# Shaping a minibinder for a Paenibacillus glycosyltransferase

Our target is a Paenibacillus glycosyltransferase involved in cell wall biogenesis, or possibly one domain of it.

Target sequence: MRSSLSAVLPEMETEKMPKSGFQAGYALGFQIGKEDSRRPFNGTSIIIPAHLPGEDVMGTIQKIEALTPHPYELIVANAGSSEITMQYLQKRTGAVRHIAARNGEGIAGVLNKAVFAAHGQILAVLIGVSPNTDNWMIDLMLELERESSVKTIYVRSGNEDVLSRMNVSCFLFRRELLSDIGWWDEGLATLKESVSEWLGRIPNQNRIMVEASGRFI

Starting binder sequence: SIVESLLKKLEKGGLSPKEKEALIKIIVRNLADPEEIKKTKIRFLKAFIKENKNNPELVKIGSELLAIAEEAAKKNLSREEVIGLFAGFLFESS

Structure prediction before any mutation:
């Protein structure tokens, strides 16, 4: 070595300069680690709005736990779930965060509180669906990471193309989007209205629609 | 087994550079996240190697990741260094 690398040159040190696979990966990983140090949680914040008595919140939590890669945190934004669901959530304190509506507070208000309490830079909101495949989160995260301009991925169930009428089963978004377009309008009557209105504020180049494709039940 | 699925997806290949980068980001966050699971990570990697003994590439990947985890524990490497080593190896091997 000393023999050939007398080449010497500041720019000729092979293993220190090139954008090799290992060196490029190390730089990327080190950068991620620095971001982790500034942010104690680098996982996904998964939010389950619970606003209708017939929803299977327990089953959804179980599916998330079975099918979702760590790190993640799980938050239930509760505006009217059943007593059985409330008792289950009490047993899950520490594993599942629970934010309940105050008297008279609607689901959009509780959702804003859940998002405010969430620690993740990527947030996922599951609307009346449960994960059905072990790659549901990974596939959506890969779509979100594919292009730097994309700040949200939203999942359509059914065939409706008009956003205000679309059944959105899940969406992932970057927390920074809240600085760009704001928070949910607490004056809207339903979760569907709140979600479609909020998604509609997002420039087309910053949002991508995908099909459910069996990821959810 | 979710980390196992991620490593298998990476080993199978066919990913664009951006897809590979995104996948590696997810993998290393899952391998190097919180300190209280360090022993659990080593046990996971040992089990991963054993369960995939019929796939030499997965055994190689698991063995190198295990070596990194063990060296990091011995040398008290920073979290940034550990994530860097995991990502460096995964980029090189994929």
């Amino acid at each position: 070595m000393r023999s050939s690398l007398s080449a010497v040159l500041p720019e000729m040190e092979t293993e220190k300069m090139p954008k090799s696979g290992f060196q490029a990966g190390y730089a990327l990983g080190f950068q991620i680690g620095k971001e982790d140090s500034r942010r104690p949680f680098n996982g996904t914040s998964i939010i389950i709005p619970a606003h209708l008595p017939g929803e299977d919140v327990m089953g959804t939590i179980q599916k998330i736990e079975a099918l979702t890669p760590h790190p993640y945190e799980l938050i239930v934004a509760n505006a009217g779930s059943s007593e059985i669901t409330m008792q289950y959530l009490q047993k899950r304190t520490g594993a599942v965060r629970h934010i309940a509506a105050r008297n008279g507070e609607g689901i959009a208000g509780v959702l804003n509180k859940a998002v405010f309490a969430a620690h993740g830079q990527i947030l996922a909101v599951l609307i009346g669906v449960s994960p059905n495949t072990d790659n549901w989160m990974i596939d959506l995260m890969l779509e979100l990471e594919r292009e730097s301009s994309v700040k949200t991925i939203y999942v359509r169930s059914g065939n409706e193309d008009v956003l205000s009428r679309m059944n959105v089963s899940c969406f992932l978004f970057r927390r920074e989007l809240l600085s760009d377009i704001g928070w949910w309008d607490e004056g809207l009557a339903t979760l569907k209205e709140s979600v479609s209105e909020w998604l509609g504020r997002i420039p087309n180049q910053n949002r991508i629609m995908v099909e459910a494709s069996g990821r959810f039940i | 087994s979710i980390v196992e699925s991620l490593l298998k997806k990476l080993e199978k290949g066919g990913l664009s550079p951006k897809e590979k980068e995104a996948l590696i980001k997810i993998i290393v966050r899952n391998l190097a996240d919180p300190e209280e699971i360090k022993k659990t990570k080593i046990r996971f990697l040992k089990a991963f190697i054993k369960e995939n003994k019929n796939n030499p590439e997965l055994v190689k990947i698991g063995s190198e990741l295990l070596a990194i985890a063990e060296e990091a524990a011995k040398k008290n490497l920073s979290r940034e260094e550990v994530i860097g080593l995991f990502a460096g190896f995964l980029f090189e091997s994929s």

Every structure and binding outcome here is a computed prediction, with no experiment behind it.

## Helix 5 and the target's glycine-rich helix

We begin with G84Y/G88Y, in binder helix 5. These two glycines lie lightly against a target helix, between G21 and F30. The variant is far less likely to bind, by the model, and no reliable complex emerges. Two tyrosines probably need more room than these closely spaced helices allow. The starting design remains the current lead.

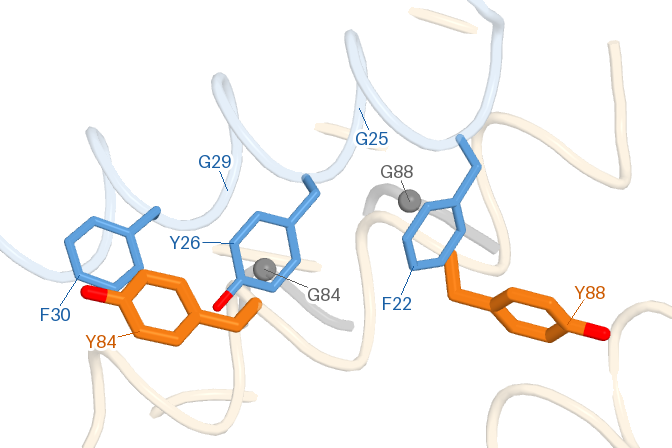
G84Y/G88Y laid onto the starting pose, with old side chains gray, new ones orange, and target residues F22, G25, Y26, G29 and F30 blue. Dashes in these pictures mark polar contacts in a single prediction; some don't hold up in repeat predictions, and the text doesn't count them.

Next comes K9S/K25Q/F91S. Binder K9 grazes target L142, K25 rests on target L28 and I32, and F91 covers target G25 and L28. The predicted effect is negative, so we set it aside. S9 makes no lasting contact, Q25 keeps only I32, and S91 just skims target G21 and G25. Lost hydrophobic packing is a plausible cause, though we cannot single out one substitution.

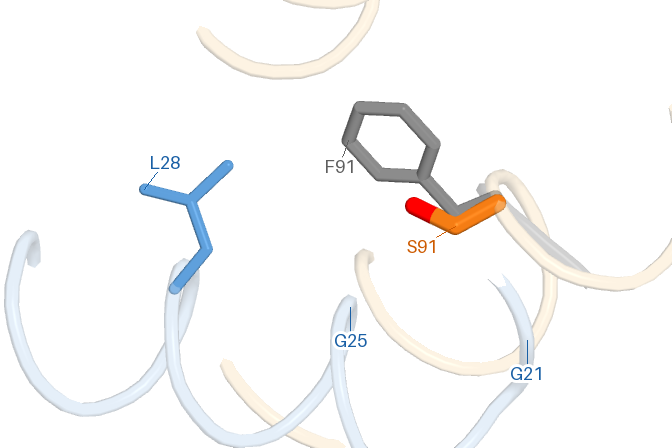
F91S beside target G21, G25 and L28.

Now take E19Q/E71K/F89Y. Binder E19, in helix 2, forms a salt bridge with target R146, E71 has no steady partner, and F89 brushes target F22. This variant is predicted to bind more tightly and becomes the current lead. Q19 hydrogen-bonds to the backbone of target L142 and packs against L142 and E145, while binder L23 gains target I138. K71 and Y89 change little at the interface. The neutral amide may seat helix 2 better, but all three substitutions go forward together.

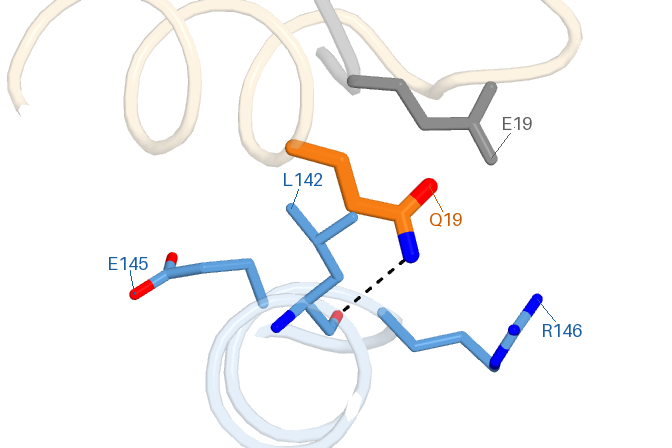
E19Q beside target L142, E145 and R146.

What about G84Q on its own? The binder glycine makes only glancing contact with target G25, Y26, G29 and F30. The substitution is predicted to impair binding severely, and we keep the current lead. With no dependable pose to inspect, we can only suspect that this binder struggles to accommodate the longer side chain.

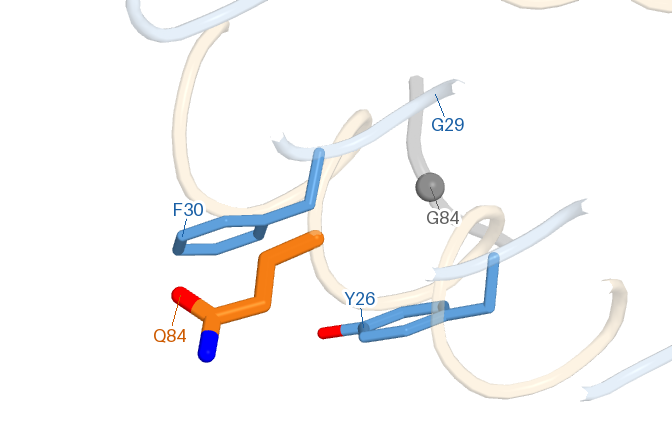
G84Q laid onto the earlier pose, with target Y26, G29 and F30.

In N30A/E81K, binder N30 starts out against target P69 and H70, hydrogen-bonded to the H70 backbone, while E81 skims target Y26 and F30. The pair is predicted to be harmless but no real help, and is not kept. A30 lets go of the loop, and K81 settles on target F30. A loss and a gain may cancel, or neither may matter much.

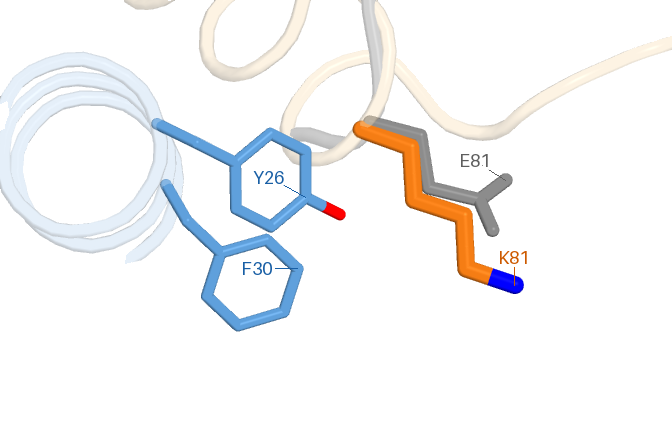
E81K beside target Y26 and F30.

Now we have A22K/G84Q. Binder A22 lightly touches target L142 and E145, and G84 again faces target G25, Y26, G29 and F30. The predicted effect is positive, and both substitutions enter the current lead. K22 lies against L142 and E145, and Q84 against Y26, G29 and F30. Binder K25 and R29 gain salt bridges to target E35, while binder R79 and E80 lose some packing.

Notice that only A22K separates this variant from G84Q alone. Perhaps the long lysine steadies an arrangement in which glutamine fits. We have not seen what it would do without Q84.

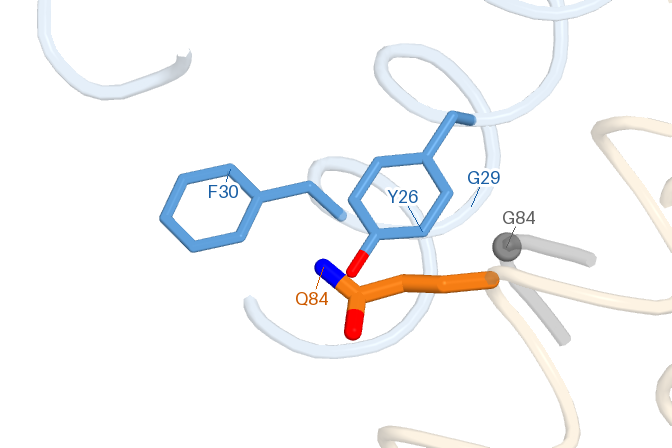
G84Q beside target Y26, G29 and F30.

One helical turn along is G88N. This binder glycine sits just within reach of target G21, F22, G25 and Y26. By the model, the variant is much less likely to bind, so G88 stays. No convincing complex forms. Glycines let helices approach closely, and even asparagine is probably too large for this gap.

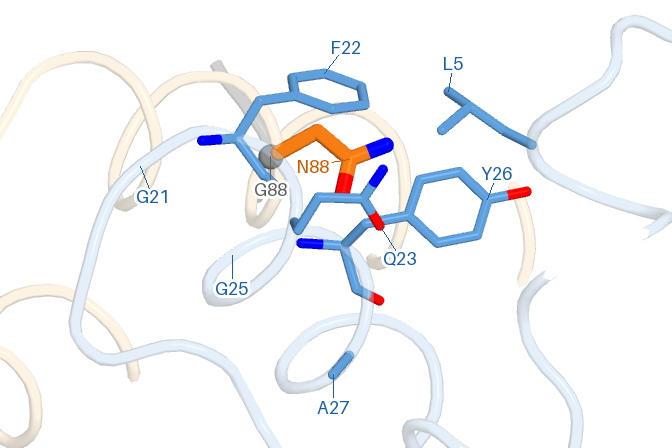
G88N laid onto the earlier pose, with target residues including G21, F22, G25 and Y26.

## Helix 1 and the edges of the interface

We move to S5D, in helix 1, where the binder serine hydrogen-bonds to target D134. The substitution is predicted to be very harmful and is dropped. D5 puts a negative charge next to D134, and binder L23 loses target I138. Trading a hydrogen bond for repulsion is the likely reason.

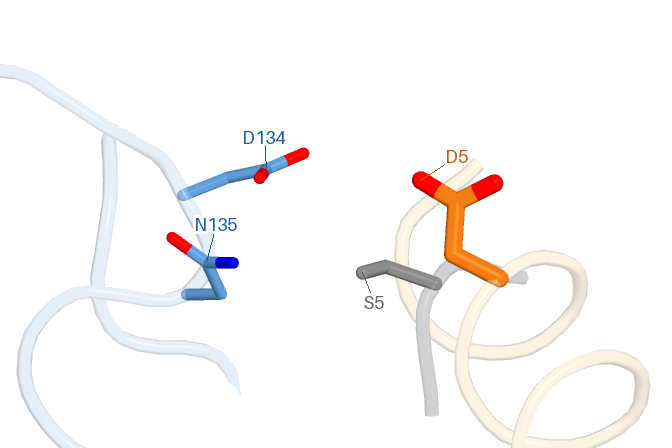
S5D beside target D134 and N135.

Consider L85I/E92D. Binder L85 grazes target F22 and Y26, and E92 leans on target G21 and F22. The variant is predicted to bind much more weakly, and we keep neither change. I85 retains the same light contacts, D92 keeps F22 but loses G21, and binder I26 gains target I138. These small differences do not explain so large a drop.

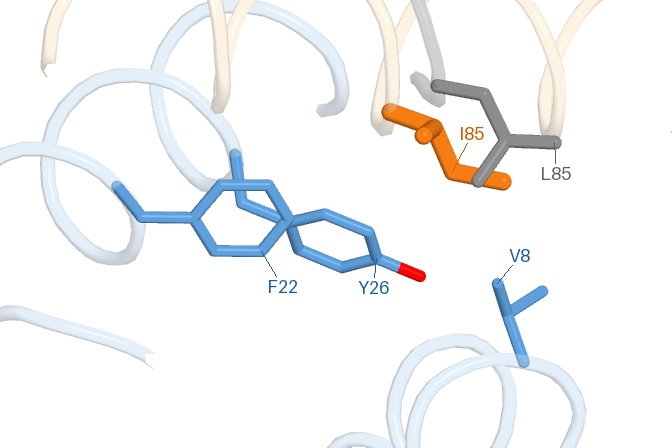
L85I beside target V8, F22 and Y26.

Next is I2S/N30L/Q84V. Binder I2 covers target L67, T68 and P69, N30 holds target P69 and H70, and Q84 rests on target Y26, G29 and F30. The combination is predicted to impair binding, so the current lead stands. S2 and L30 each reach only P69, and the hydrogen bond to H70 disappears. V84 keeps its partners and adds target L9, while binder E81 gains a hydrogen bond to target S4. A looser hold around P69 may outweigh those gains.

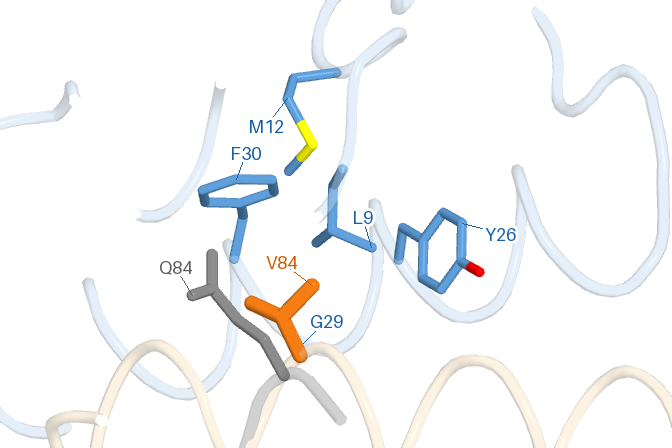
Q84V beside target L9, M12, Y26, G29 and F30.

L15F changes a binder loop residue that only brushes target L142. The predicted effect is strongly negative, and leucine stays. There is no trustworthy pose, and the faint original contact explains little. The rigid ring might crowd the target or disturb the binder's own fold.

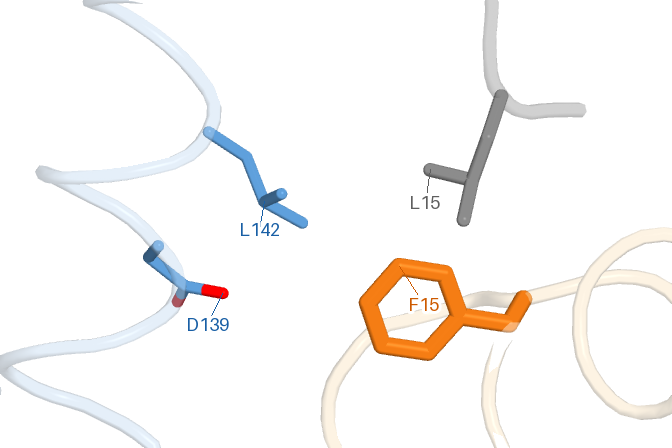
L15F laid onto the earlier pose, with target D139 and L142.

With S16K/A87I/E92T, we replace a serine grazing target E145, an alanine skimming target G25, Y26 and G29, and a glutamate against target G21 and F22. The model makes binding far less likely, and the variant is discarded. The binder shifts position. K16 forms a salt bridge with target E147 but also meets positively charged R146, I87 presses on target F22 and Y26, and T92 loses steady contact. Added bulk between the helices may drive the shift, although charge repulsion and lost packing could also contribute.

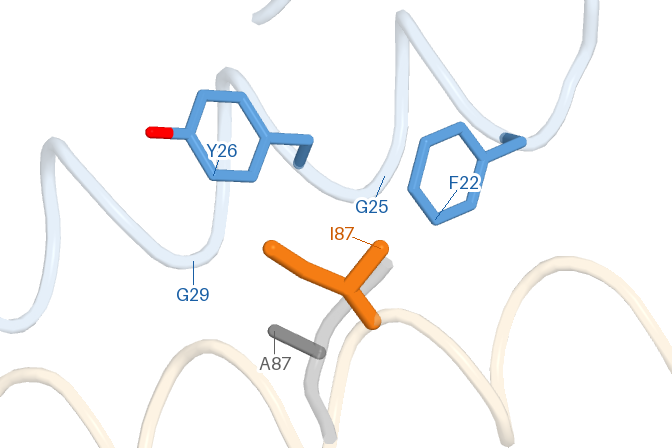
A87I beside target F22, G25, Y26 and G29.

## Helix 2 and its neighbouring helices

K25E reverses a charge. The binder lysine lies across target L28 and I32 and forms a salt bridge with target E35. The substitution is predicted to improve binding and joins the current lead. E25 keeps I32, but now sits near the like charge of E35. The contacts do not account for the gain, though they suggest that this salt bridge is dispensable.

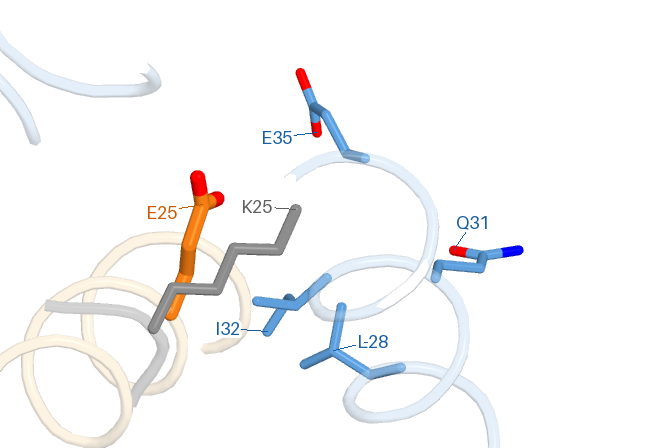
K25E beside target L28, Q31, I32 and E35.

Then comes L6E/E21Y. Binder L6 packs against target I138, and binder E21 against target L28. Predicted binding is much weaker, and neither substitution is kept. The complex cannot be placed with confidence. Putting a carboxylate against hydrophobic I138 is a plausible cost, but we cannot separate it from the effect of the tyrosine.

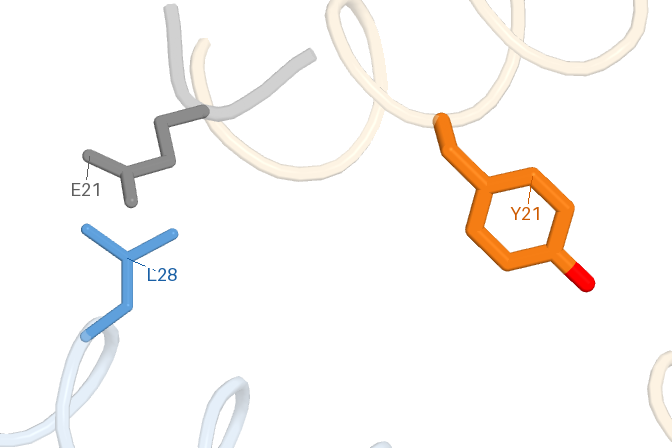
E21Y laid onto the earlier pose, with target L28.

In E25Y/Q84M, the outgoing glutamate touches target I32 near E35, and the glutamine contacts target Y26, G29 and F30. The pair is predicted to be highly damaging, so we leave it behind. No pose is reliable enough to show why. Either the bulky ring or the loss of the polar amide could upset the fit.

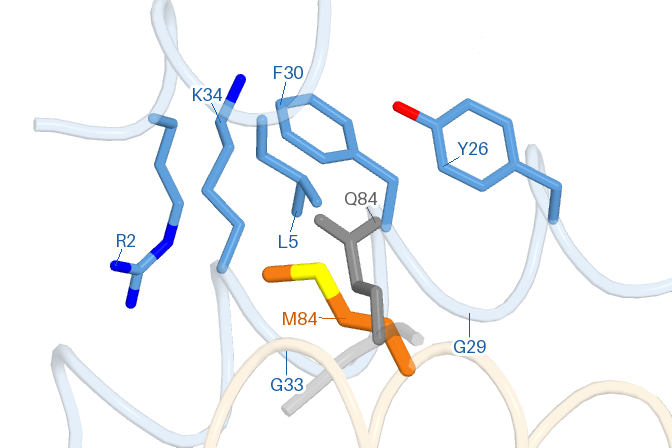
Q84M with target residues including Y26, G29, F30 and G33.

S93L sits near the binder's C terminus, where serine has no lasting contact with the target. Predicted binding is essentially unchanged, and the current lead stays. Leucine finds no steady partner either, so its extra hydrophobic surface presumably goes unused.

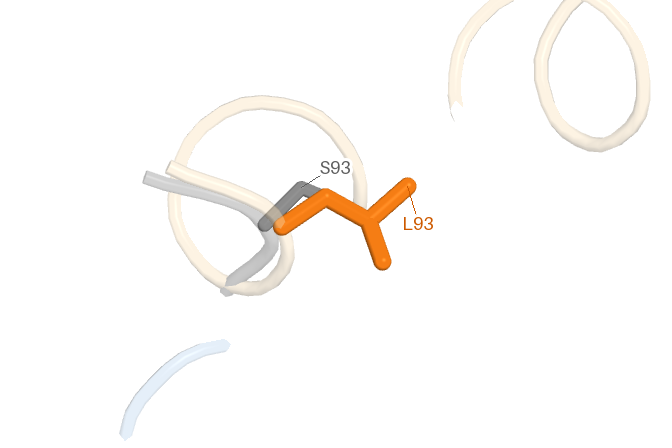
S93L, with no target residue close enough to be drawn.

Now look at I2Y/A87L. Binder I2 sits on target L67, T68 and P69, while A87 lightly meets target G25, Y26 and G29. The predicted effect is strongly negative, and we retain I2 and A87. No credible complex emerges. As with A87I, crowding between the helices is a reasonable guess, but neither variant changes position 87 alone.

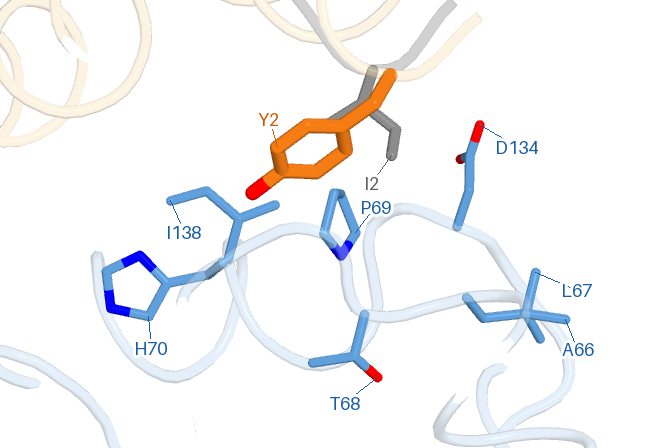
I2Y with target residues including L67, T68, P69 and H70.

Q19W/Q84Y/F91Y changes three contact residues. Binder Q19 engages target L142 and E145, Q84 meets target Y26, G29 and F30, and F91 covers target G21, A24 and G25. The variant is far less likely to bind, by the model, and is not adopted. Its placement is uncertain. Larger side chains may overfill these sites, and tryptophan removes the amide that bonds to the L142 backbone.

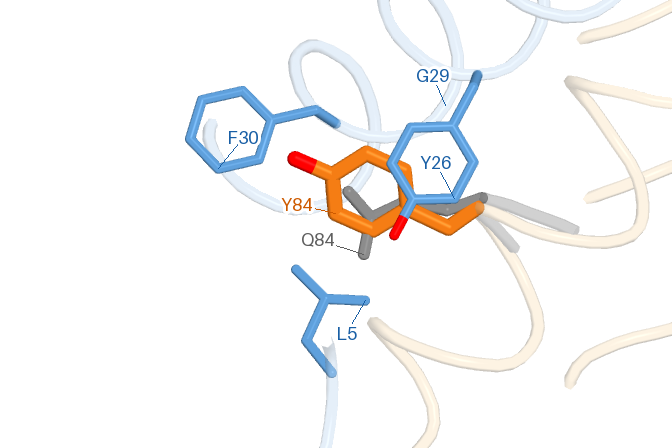
Q84Y laid onto the earlier pose, with target L5, Y26, G29 and F30.

## The whole interface

The best design carries E19Q/A22K/K25E/E71K/G84Q/F89Y. It is predicted to bind far more tightly than the starting design, with a confidently modelled interface.

Final binder sequence: SIVESLLKKLEKGGLSPKQKEKLIEIIVRNLADPEEIKKTKIRFLKAFIKENKNNPELVKIGSELLAIAEKAAKKNLSREEVIQLFAGYLFESS

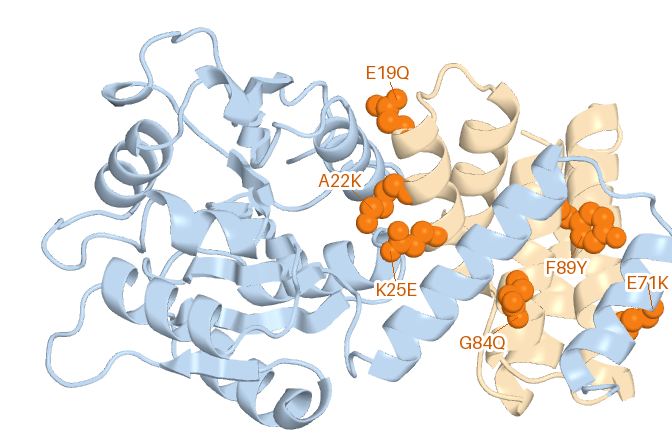
The final complex, with the target pale blue, the binder pale orange, and side chains that differ from the start as orange spheres.

So what do the predictions favor? Against the target helix bearing G21, G25 and G29, they favor a close approach, with glycine at binder position 88 and probably a small residue at 87. Around these, binder I83, Y89 and F91 supply hydrophobic packing, and E92 rests on target F22. Glutamine suits position 84, but here only alongside K22.

At the target's I138 to E145 patch, they favor hydrophobic binder residues at 6, 23 and 26, bordered by the hydrogen-bonding Q19 and the long K22. Binder position 5 is best left as a neutral hydrogen-bond donor facing target D134. Binder I2 and N30 cover the region around target P69, although N30 can be given up in the company of E81K. Binder R29 pairs with target E35 and D36, and binder R79 with D36, yet position 25 prefers glutamate to lysine for reasons the contacts leave open.

The predictions argue against added bulk where the helices meet, an acid facing target D134, and phenylalanine at binder position 15. They also suggest caution about stripping away hydrophobic contacts, and about judging any substitution apart from the sequence around it.